Scientist: The target is a PadR family transcriptional regulator from the PVC group.

Its sequence is: MSINISQEWIKGTVVPIILKLLAEREMYGYEIIQEVQQRTNQALQWKEGTLYPWLHRLEGDGLITATWSNPEQGRKRKYYKLTRKGAAALHEQVEQWSKFQQAVSVLLLGINPA

The starting binder is: SFKKELNKINDEMLEEFFYEYEVQADELKAKGLSKKEFNKELDKMSEKFKKLVKILKSLKYKAKKSPDGEKAIKEFKKEFKELLKKAQ

The two are predicted to dock like this:
Amino acid sequence: MSINISQEWIKGTVVPIILKLLAEREMYGYEIIQEVQQRTNQALQWKEGTLYPWLHRLEGDGLITATWSNPEQGRKRKYYKLTRKGAAALHEQVEQWSKFQQAVSVLLLGINPA
Amino acid sequence: SFKKELNKINDEMLEEFFYEYEVQADELKAKGLSKKEFNKELDKMSEKFKKLVKILKSLKYKAKKSPDGEKAIKEFKKEFKELLKKAQ
């Protein structure tokens, strides 16, 4: 059984995770949901109504771009790709997350950073 | 196996929902709304699809519980076609 992490905690990590996955390769929206679930062993189960508005906001901010596939077979899919601005934002987001989780871990778990 | 086939079909159904979502989001974007109005309309659209995904989850659960897997998959596909019309 996967652990049920509250949506409040999930929302705080959605942006850096989207950017991180798209730094690896282009993905369509449902593929992103599947990758998050698979890699976290179902610990993060994103609701689709949460992901897609964020994809469109990130596109509007120029952090990702999208193109429609034109396959001979199957359904057209909107693939998302990281921009240069998005890659810079990812770096900053990961650094901020690292500092945040270390600070919170001190208070919640009694862990002192090295 | 039945569970693997059901999960594959459910994934294909979700991809169809998100295709419709993306098409409608692009149509909304083409209207030239302000950023504030676009986000408001996008949120409304997202709530609609969230409700449809909830219904799909209950339909999948019903199919999973069926004693006849082949019949259950046929019914699930039929029910999905009706549900998809509501997204369109």

Colleague: All the structures and binding effects here are computed predictions, not laboratory measurements.

Scientist: Does Tyr19Phe, in the binder's first helix, damage binding?

Colleague: It doesn't; predicted binding holds steady. Both rings rest against the target's Trp68 and Lys76, so the tyrosine hydroxyl appears dispensable. The starting binder remains the working design.

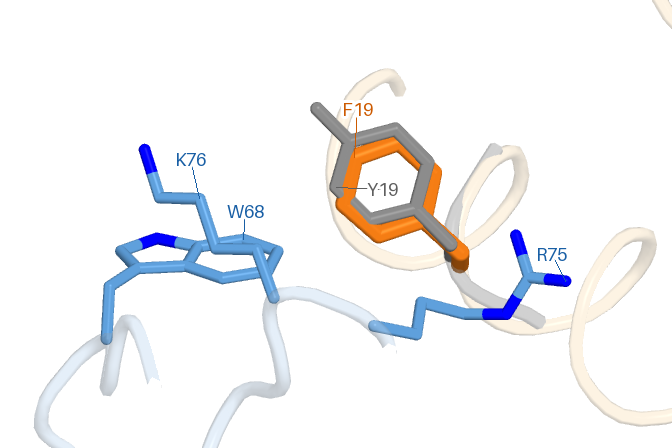
Tyr19Phe beside target Trp68, Arg75 and Lys76, with the old side chain gray, the new one orange and target residues blue. Each close-up shows one of several predicted models, with close polar atoms joined by dashes; the text counts only contacts that most of the models share.

Scientist: Will Ser46Thr, in the second helix, let the binder engage more strongly?

Colleague: No, about as strongly, by prediction. Serine grazes the target's Pro53, and threonine, with its extra methyl, also brushes Gly49. Binder Lys50 gains contact with that glycine, while binder Phe18 loses target Glu48. The replacement is set aside.

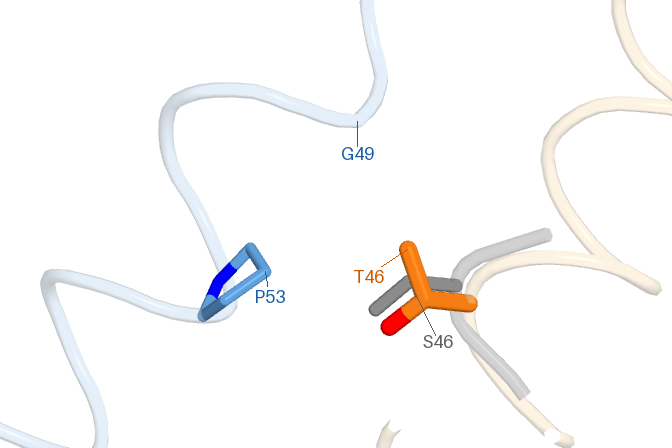
Ser46Thr with target Gly49 and Pro53.

Scientist: Does the Lys29Tyr variant bind more tightly than the working design?

Colleague: No; predicted binding is weaker, so lysine stays. It forms a salt bridge with the target's Glu59, which a neutral tyrosine cannot do. Losing that charge may be the cause, but the variant can't be placed reliably enough to tell.

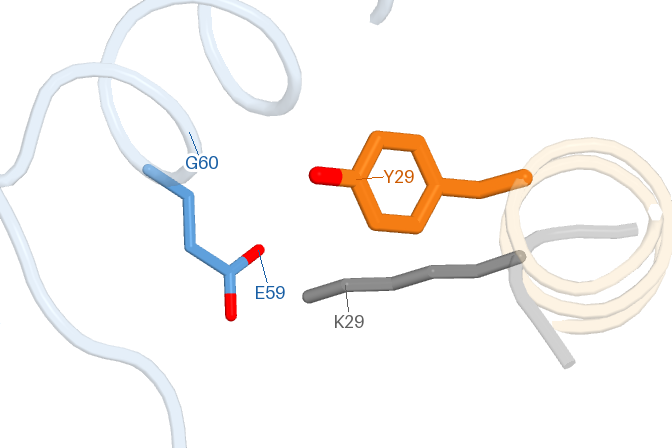
Lys29Tyr near target Glu59 and Gly60.

Scientist: Is Glu22Asn a gain or a loss, in your view?

Colleague: Seemingly a wash in the predictions. Glutamate lies among the target's Tyr52, Trp68, Lys78 and Tyr80, hydrogen-bonding to His56 and Tyr80 and pairing with the charge of Lys78. The shorter, neutral asparagine keeps the His56 bond and still meets Trp68 and Lys78, which apparently suffices. Glutamate stays for now.

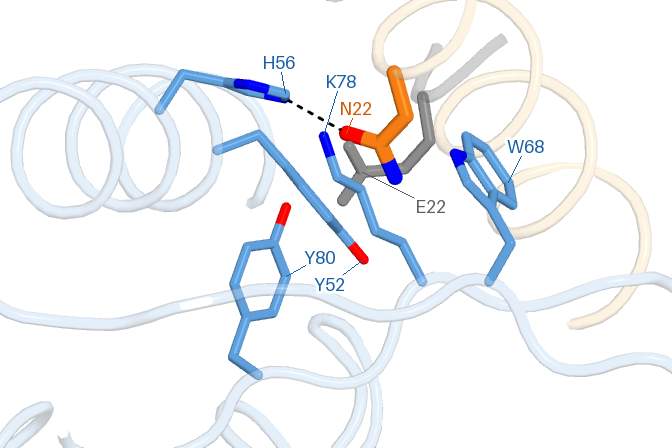
Glu22Asn among target Tyr52, His56, Trp68, Lys78 and Tyr80.

Scientist: Assess whether Phe18Leu+Glu22Ala harms binding.

Colleague: It does; predicted binding suffers badly, and the pair is dropped. Phe18 lies against the target's Tyr30, Glu48 and Tyr52, and leucine offers less surface. Alanine, unlike asparagine, cannot make a side-chain hydrogen bond to target His56. Either could matter, but they change together and no dependable bound structure emerges.

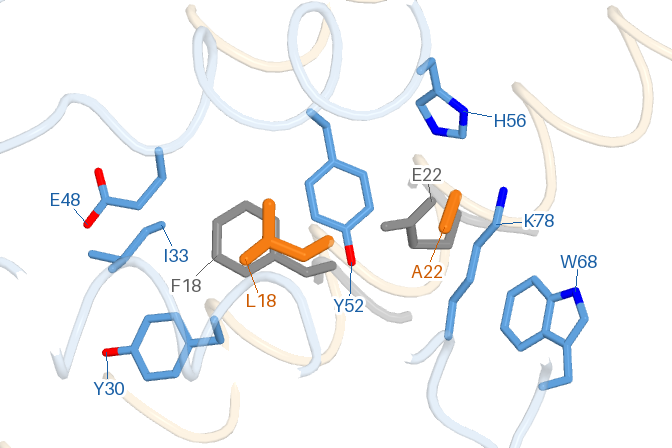
Phe18Leu+Glu22Ala with target Tyr30, Glu48, Tyr52, His56, Trp68 and Lys78.

Scientist: Will Lys29Arg strengthen the binder's hold?

Colleague: Yes, it is predicted to, and it enters the working design. Lysine's salt bridge to target Glu59 gives way to a hydrogen bond from arginine to the backbone of target His56. Arginine keeps the positive charge and has more reach, which may explain the gain. It comes despite binder Phe18 losing target Tyr30 and binder Glu22 losing its salt bridge to Lys78.

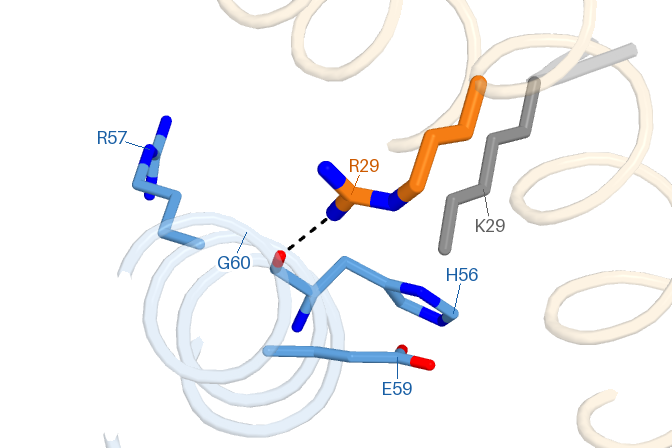
Lys29Arg with target His56, Arg57, Glu59 and Gly60.

Scientist: Does Asp26Trp+Arg29Leu bind more tightly than that design?

Colleague: No; binding is expected to be far weaker, so neither is kept. Asp26 sits near the like charge of target Glu59, but it hydrogen-bonds to Trp68 and forms a salt bridge with Lys78. Tryptophan removes its charge, and leucine cannot reproduce arginine's bond to the His56 backbone. This patch probably wants polar partners, though the variant's placement is uncertain and the blame can't be divided.

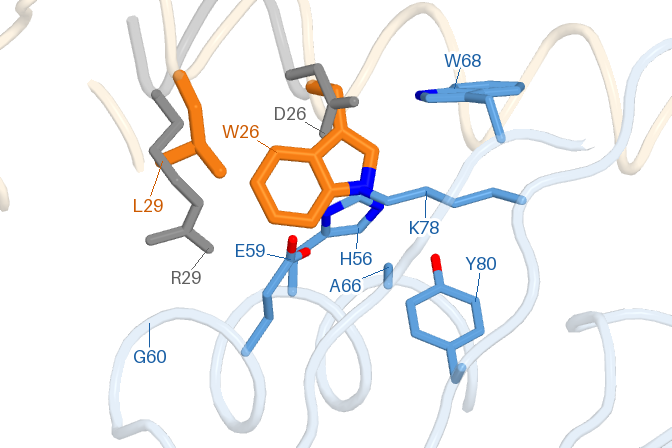
Asp26Trp+Arg29Leu laid onto the earlier design's pose, with target His56, Glu59, Trp68 and Lys78.

Scientist: Would you call Glu22Asp a gain or a loss?

Colleague: A predicted gain, and it is carried forward. Aspartate gives up target Tyr52 but keeps Trp68, Lys78 and the hydrogen bond to Tyr80, and it restores the bond to His56. Binder Asp11 and Asp26 also settle against target Tyr30 and Trp68, respectively, though binder Glu15 loses a salt bridge to Arg75. Since asparagine made little difference earlier, short reach and negative charge may work best together.

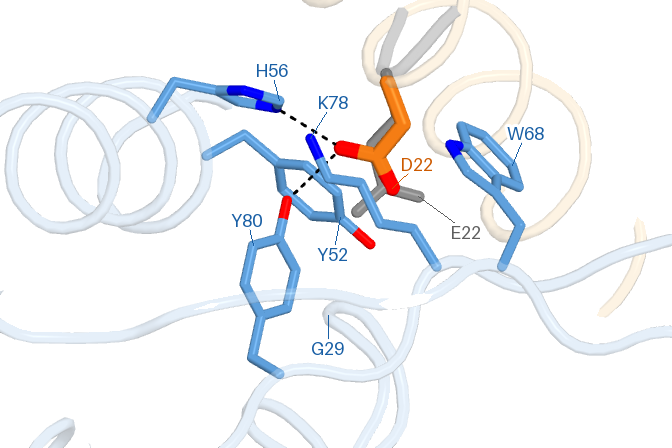
Glu22Asp among target Tyr52, His56, Trp68, Lys78 and Tyr80.

Scientist: Is Glu15Ser+Tyr19Trp damaging?

Colleague: It is; modelled binding suffers, and both are discarded. Glu15 lies against target Tyr30 and forms a salt bridge with Arg77, whereas serine only skims Arg77. Tryptophan keeps the target's Trp68 and Lys76 but loses tyrosine's contact with Arg75. Binder Glu12 picks up a salt bridge to Arg75, apparently too little to compensate. Neither replacement can be blamed alone.

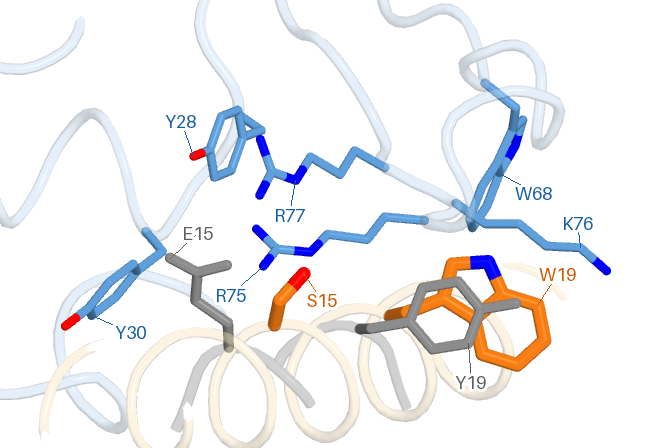
Glu15Ser+Tyr19Trp with target Tyr30, Trp68, Arg75, Lys76 and Arg77.

Scientist: Will Lys35Thr make the binder engage more strongly?

Colleague: No, the computed strength is about the same. This second-helix lysine pairs with target Asp61, while threonine finds no lasting partner. Binder Glu15 gains a hydrogen bond to target Tyr28, and binder Asn39 meets target Arg57, so the bridge may be either minor or offset. Lysine is retained.

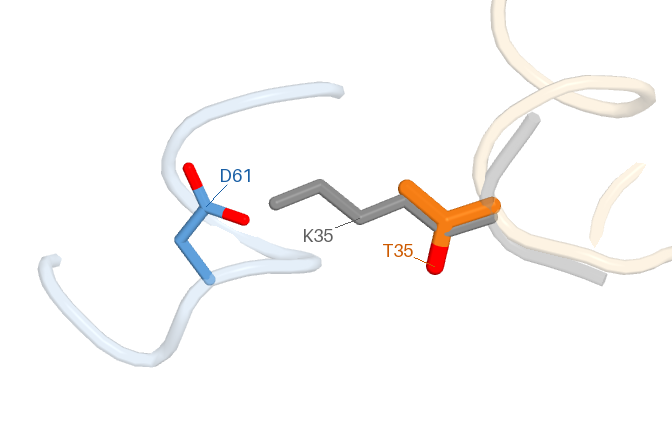
Lys35Thr and target Asp61.

Scientist: Does Lys57Arg, also in the second helix, give tighter binding?

Colleague: No, predicted binding is essentially unchanged. The binder's lysine only just reaches target Glu48, and arginine makes no consistent contact. The position seems too marginal for this exchange of positive side chains to matter, and the working design stands.

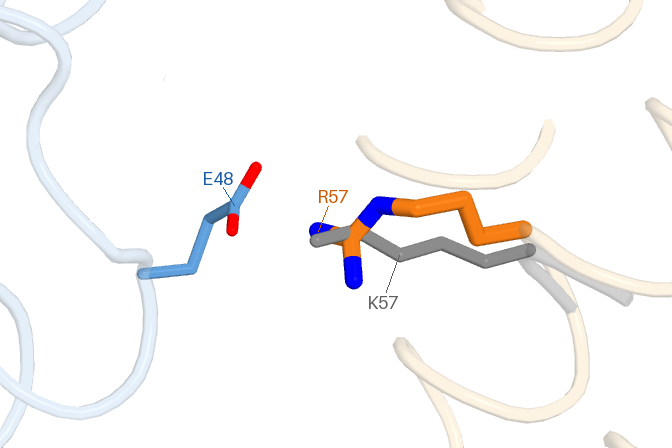
Binder Lys57Arg and target Glu48.

Scientist: How do you judge Phe18Met+Ser46Thr, gain or loss?

Colleague: Seemingly a gain, going by the prediction, and both are adopted. Flexible methionine keeps target Tyr52 and exchanges Tyr30 for Glu48. Threonine now sits against target Gly49 and Pro53, where serine only grazed the proline. Binder Asp22 does lose its bond to Tyr80. Ser46Thr alone was neutral in an earlier design, which hints at methionine or the combination, but methionine is never tried alone.

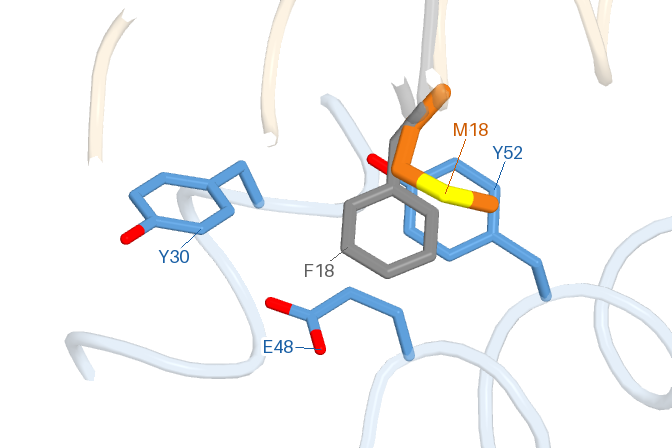
Phe18Met with target Tyr30, Glu48 and Tyr52.

Scientist: Assess whether Asn10Phe+Lys50Asn hurts binding.

Colleague: It doesn't; predicted binding improves, and both join the working design. Neither asparagine nor phenylalanine at binder position 10 has a persistent target contact, and Asn50 touches target Gly49 more lightly than lysine did. The contacts don't explain this gain or show which replacement supplies it.

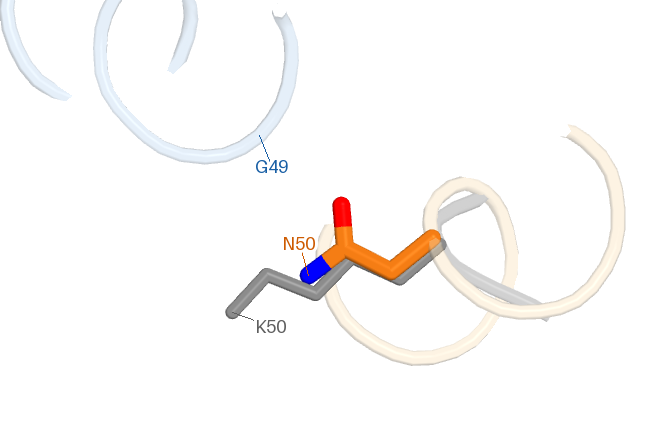
Lys50Asn beside target Gly49.

Scientist: Will Ala25Gly+Asp26Ile let it engage the target more strongly?

Colleague: No, far less strongly in the model, so both are rejected. Alanine rests against target His56, which glycine scarcely reaches, and glycine also tends to loosen helices. Isoleucine touches target Trp68 but forfeits aspartate's hydrogen bond to it and the salt bridge to Lys78. Binder Val23 loses Trp68 too. Both variants that remove Asp26 fare badly, suggesting its polar bonds matter, though each includes another change.

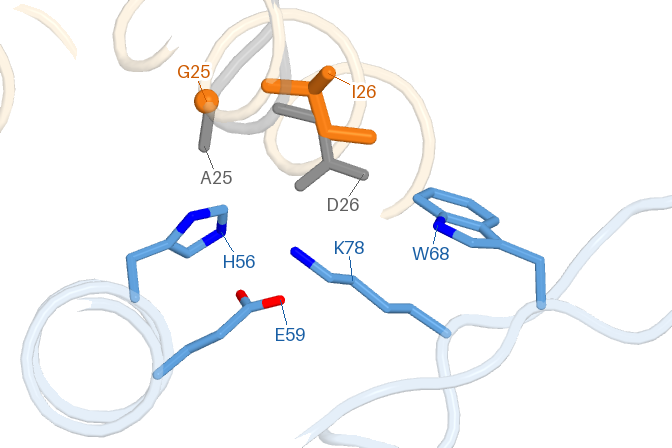
Ala25Gly+Asp26Ile with target His56, Glu59, Trp68 and Lys78.

Scientist: Does Leu14Ile+Glu16Asp bind more tightly than the working design?

Colleague: No, computed binding hardly moves. Isoleucine keeps leucine's contact with target Glu48 and adds Tyr30. Aspartate forms a salt bridge with target Arg75, which glutamate only brushed, but binder Tyr19 loses that arginine. The changes may cancel, and the pair is left out.

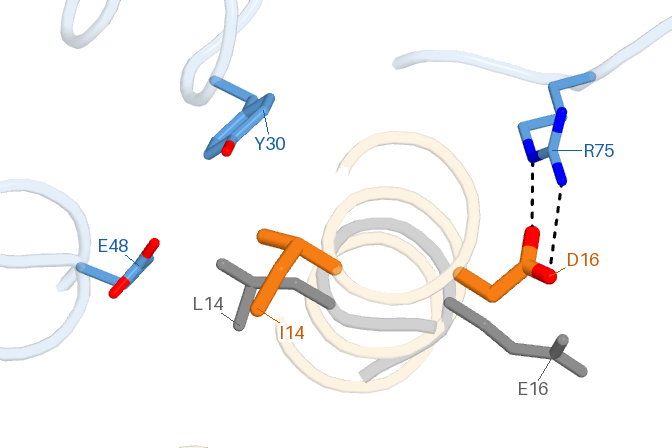
Leu14Ile+Glu16Asp with target Tyr30, Glu48 and Arg75.

Scientist: Is Leu42Phe a gain or a loss?

Colleague: A large predicted loss, so leucine stays. Both side chains lie against target Pro53 and His56, but other second-helix contacts disappear: binder Lys35 with Asp61, Asn39 with target Arg57, and Thr46 with Gly49. A new salt bridge from binder Lys57 to target Glu48 doesn't make up for it. The bulkier ring probably shifts the helix out of position.

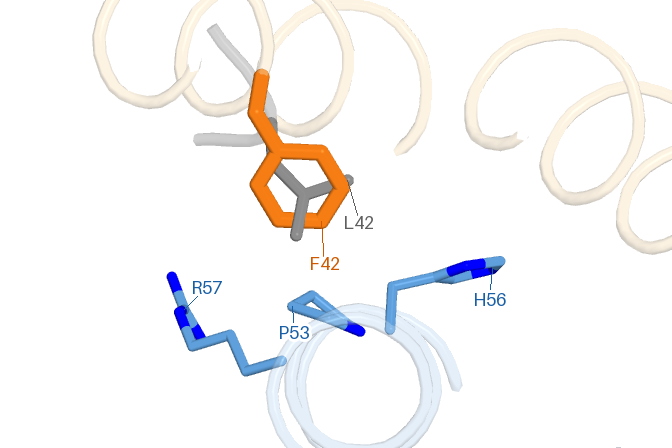
Leu42Phe with target Pro53, His56 and Arg57.

Scientist: Which design comes out best overall?

Colleague: The one carrying Asn10Phe+Phe18Met+Glu22Asp+Lys29Arg+Ser46Thr+Lys50Asn. It is predicted to bind far better than the starting binder, with a confidently modelled interface.

Its sequence is: SFKKELNKIFDEMLEEFMYEYDVQADELRAKGLSKKEFNKELDKMTEKFNKLVKILKSLKYKAKKSPDGEKAIKEFKKEFKELLKKAQ

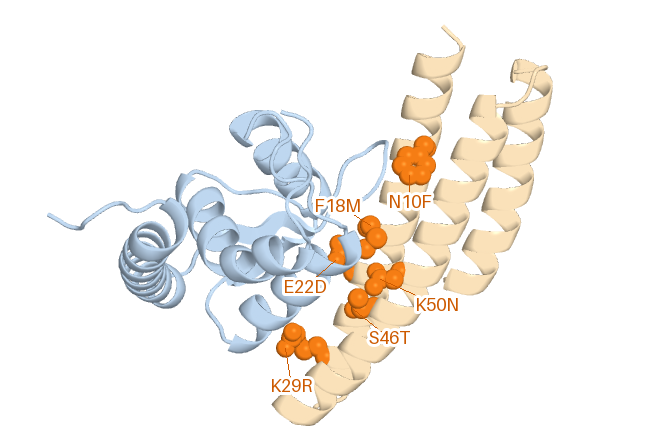
The final complex, with the target pale blue, the binder pale orange and side chains that differ from the start as orange spheres.

Scientist: What does this target want from a binder?

Colleague: The predictions favor a first helix with polar anchors around the target's His56, Trp68 and Lys78. That means aspartate at binder position 22 to bond with His56, aspartate at 26 for Trp68 and Lys78, and arginine at 29 to reach the His56 backbone. Around them, binder Met18 and Tyr21 cover target Tyr52, Ala25 meets His56, and an aromatic ring at 19, tyrosine or phenylalanine, lies against Trp68. Binder Glu15 supplies an acid for target Arg77.

On the second helix, they favor leucine at 42 and accommodate threonine at 46, both against target Pro53. Binder Asp43 pairs with target Arg57, though it is never varied. Binder positions 35 and 57 look tolerant, and Phe10 with Asn50 helps for reasons that remain unclear.

The clearest things to avoid are phenylalanine at 42 and tyrosine at 29. Paired replacements also warn, less directly, against hydrophobic residues at 26, glycine at 25, and stripping the polar groups from 22 or the charge from 15.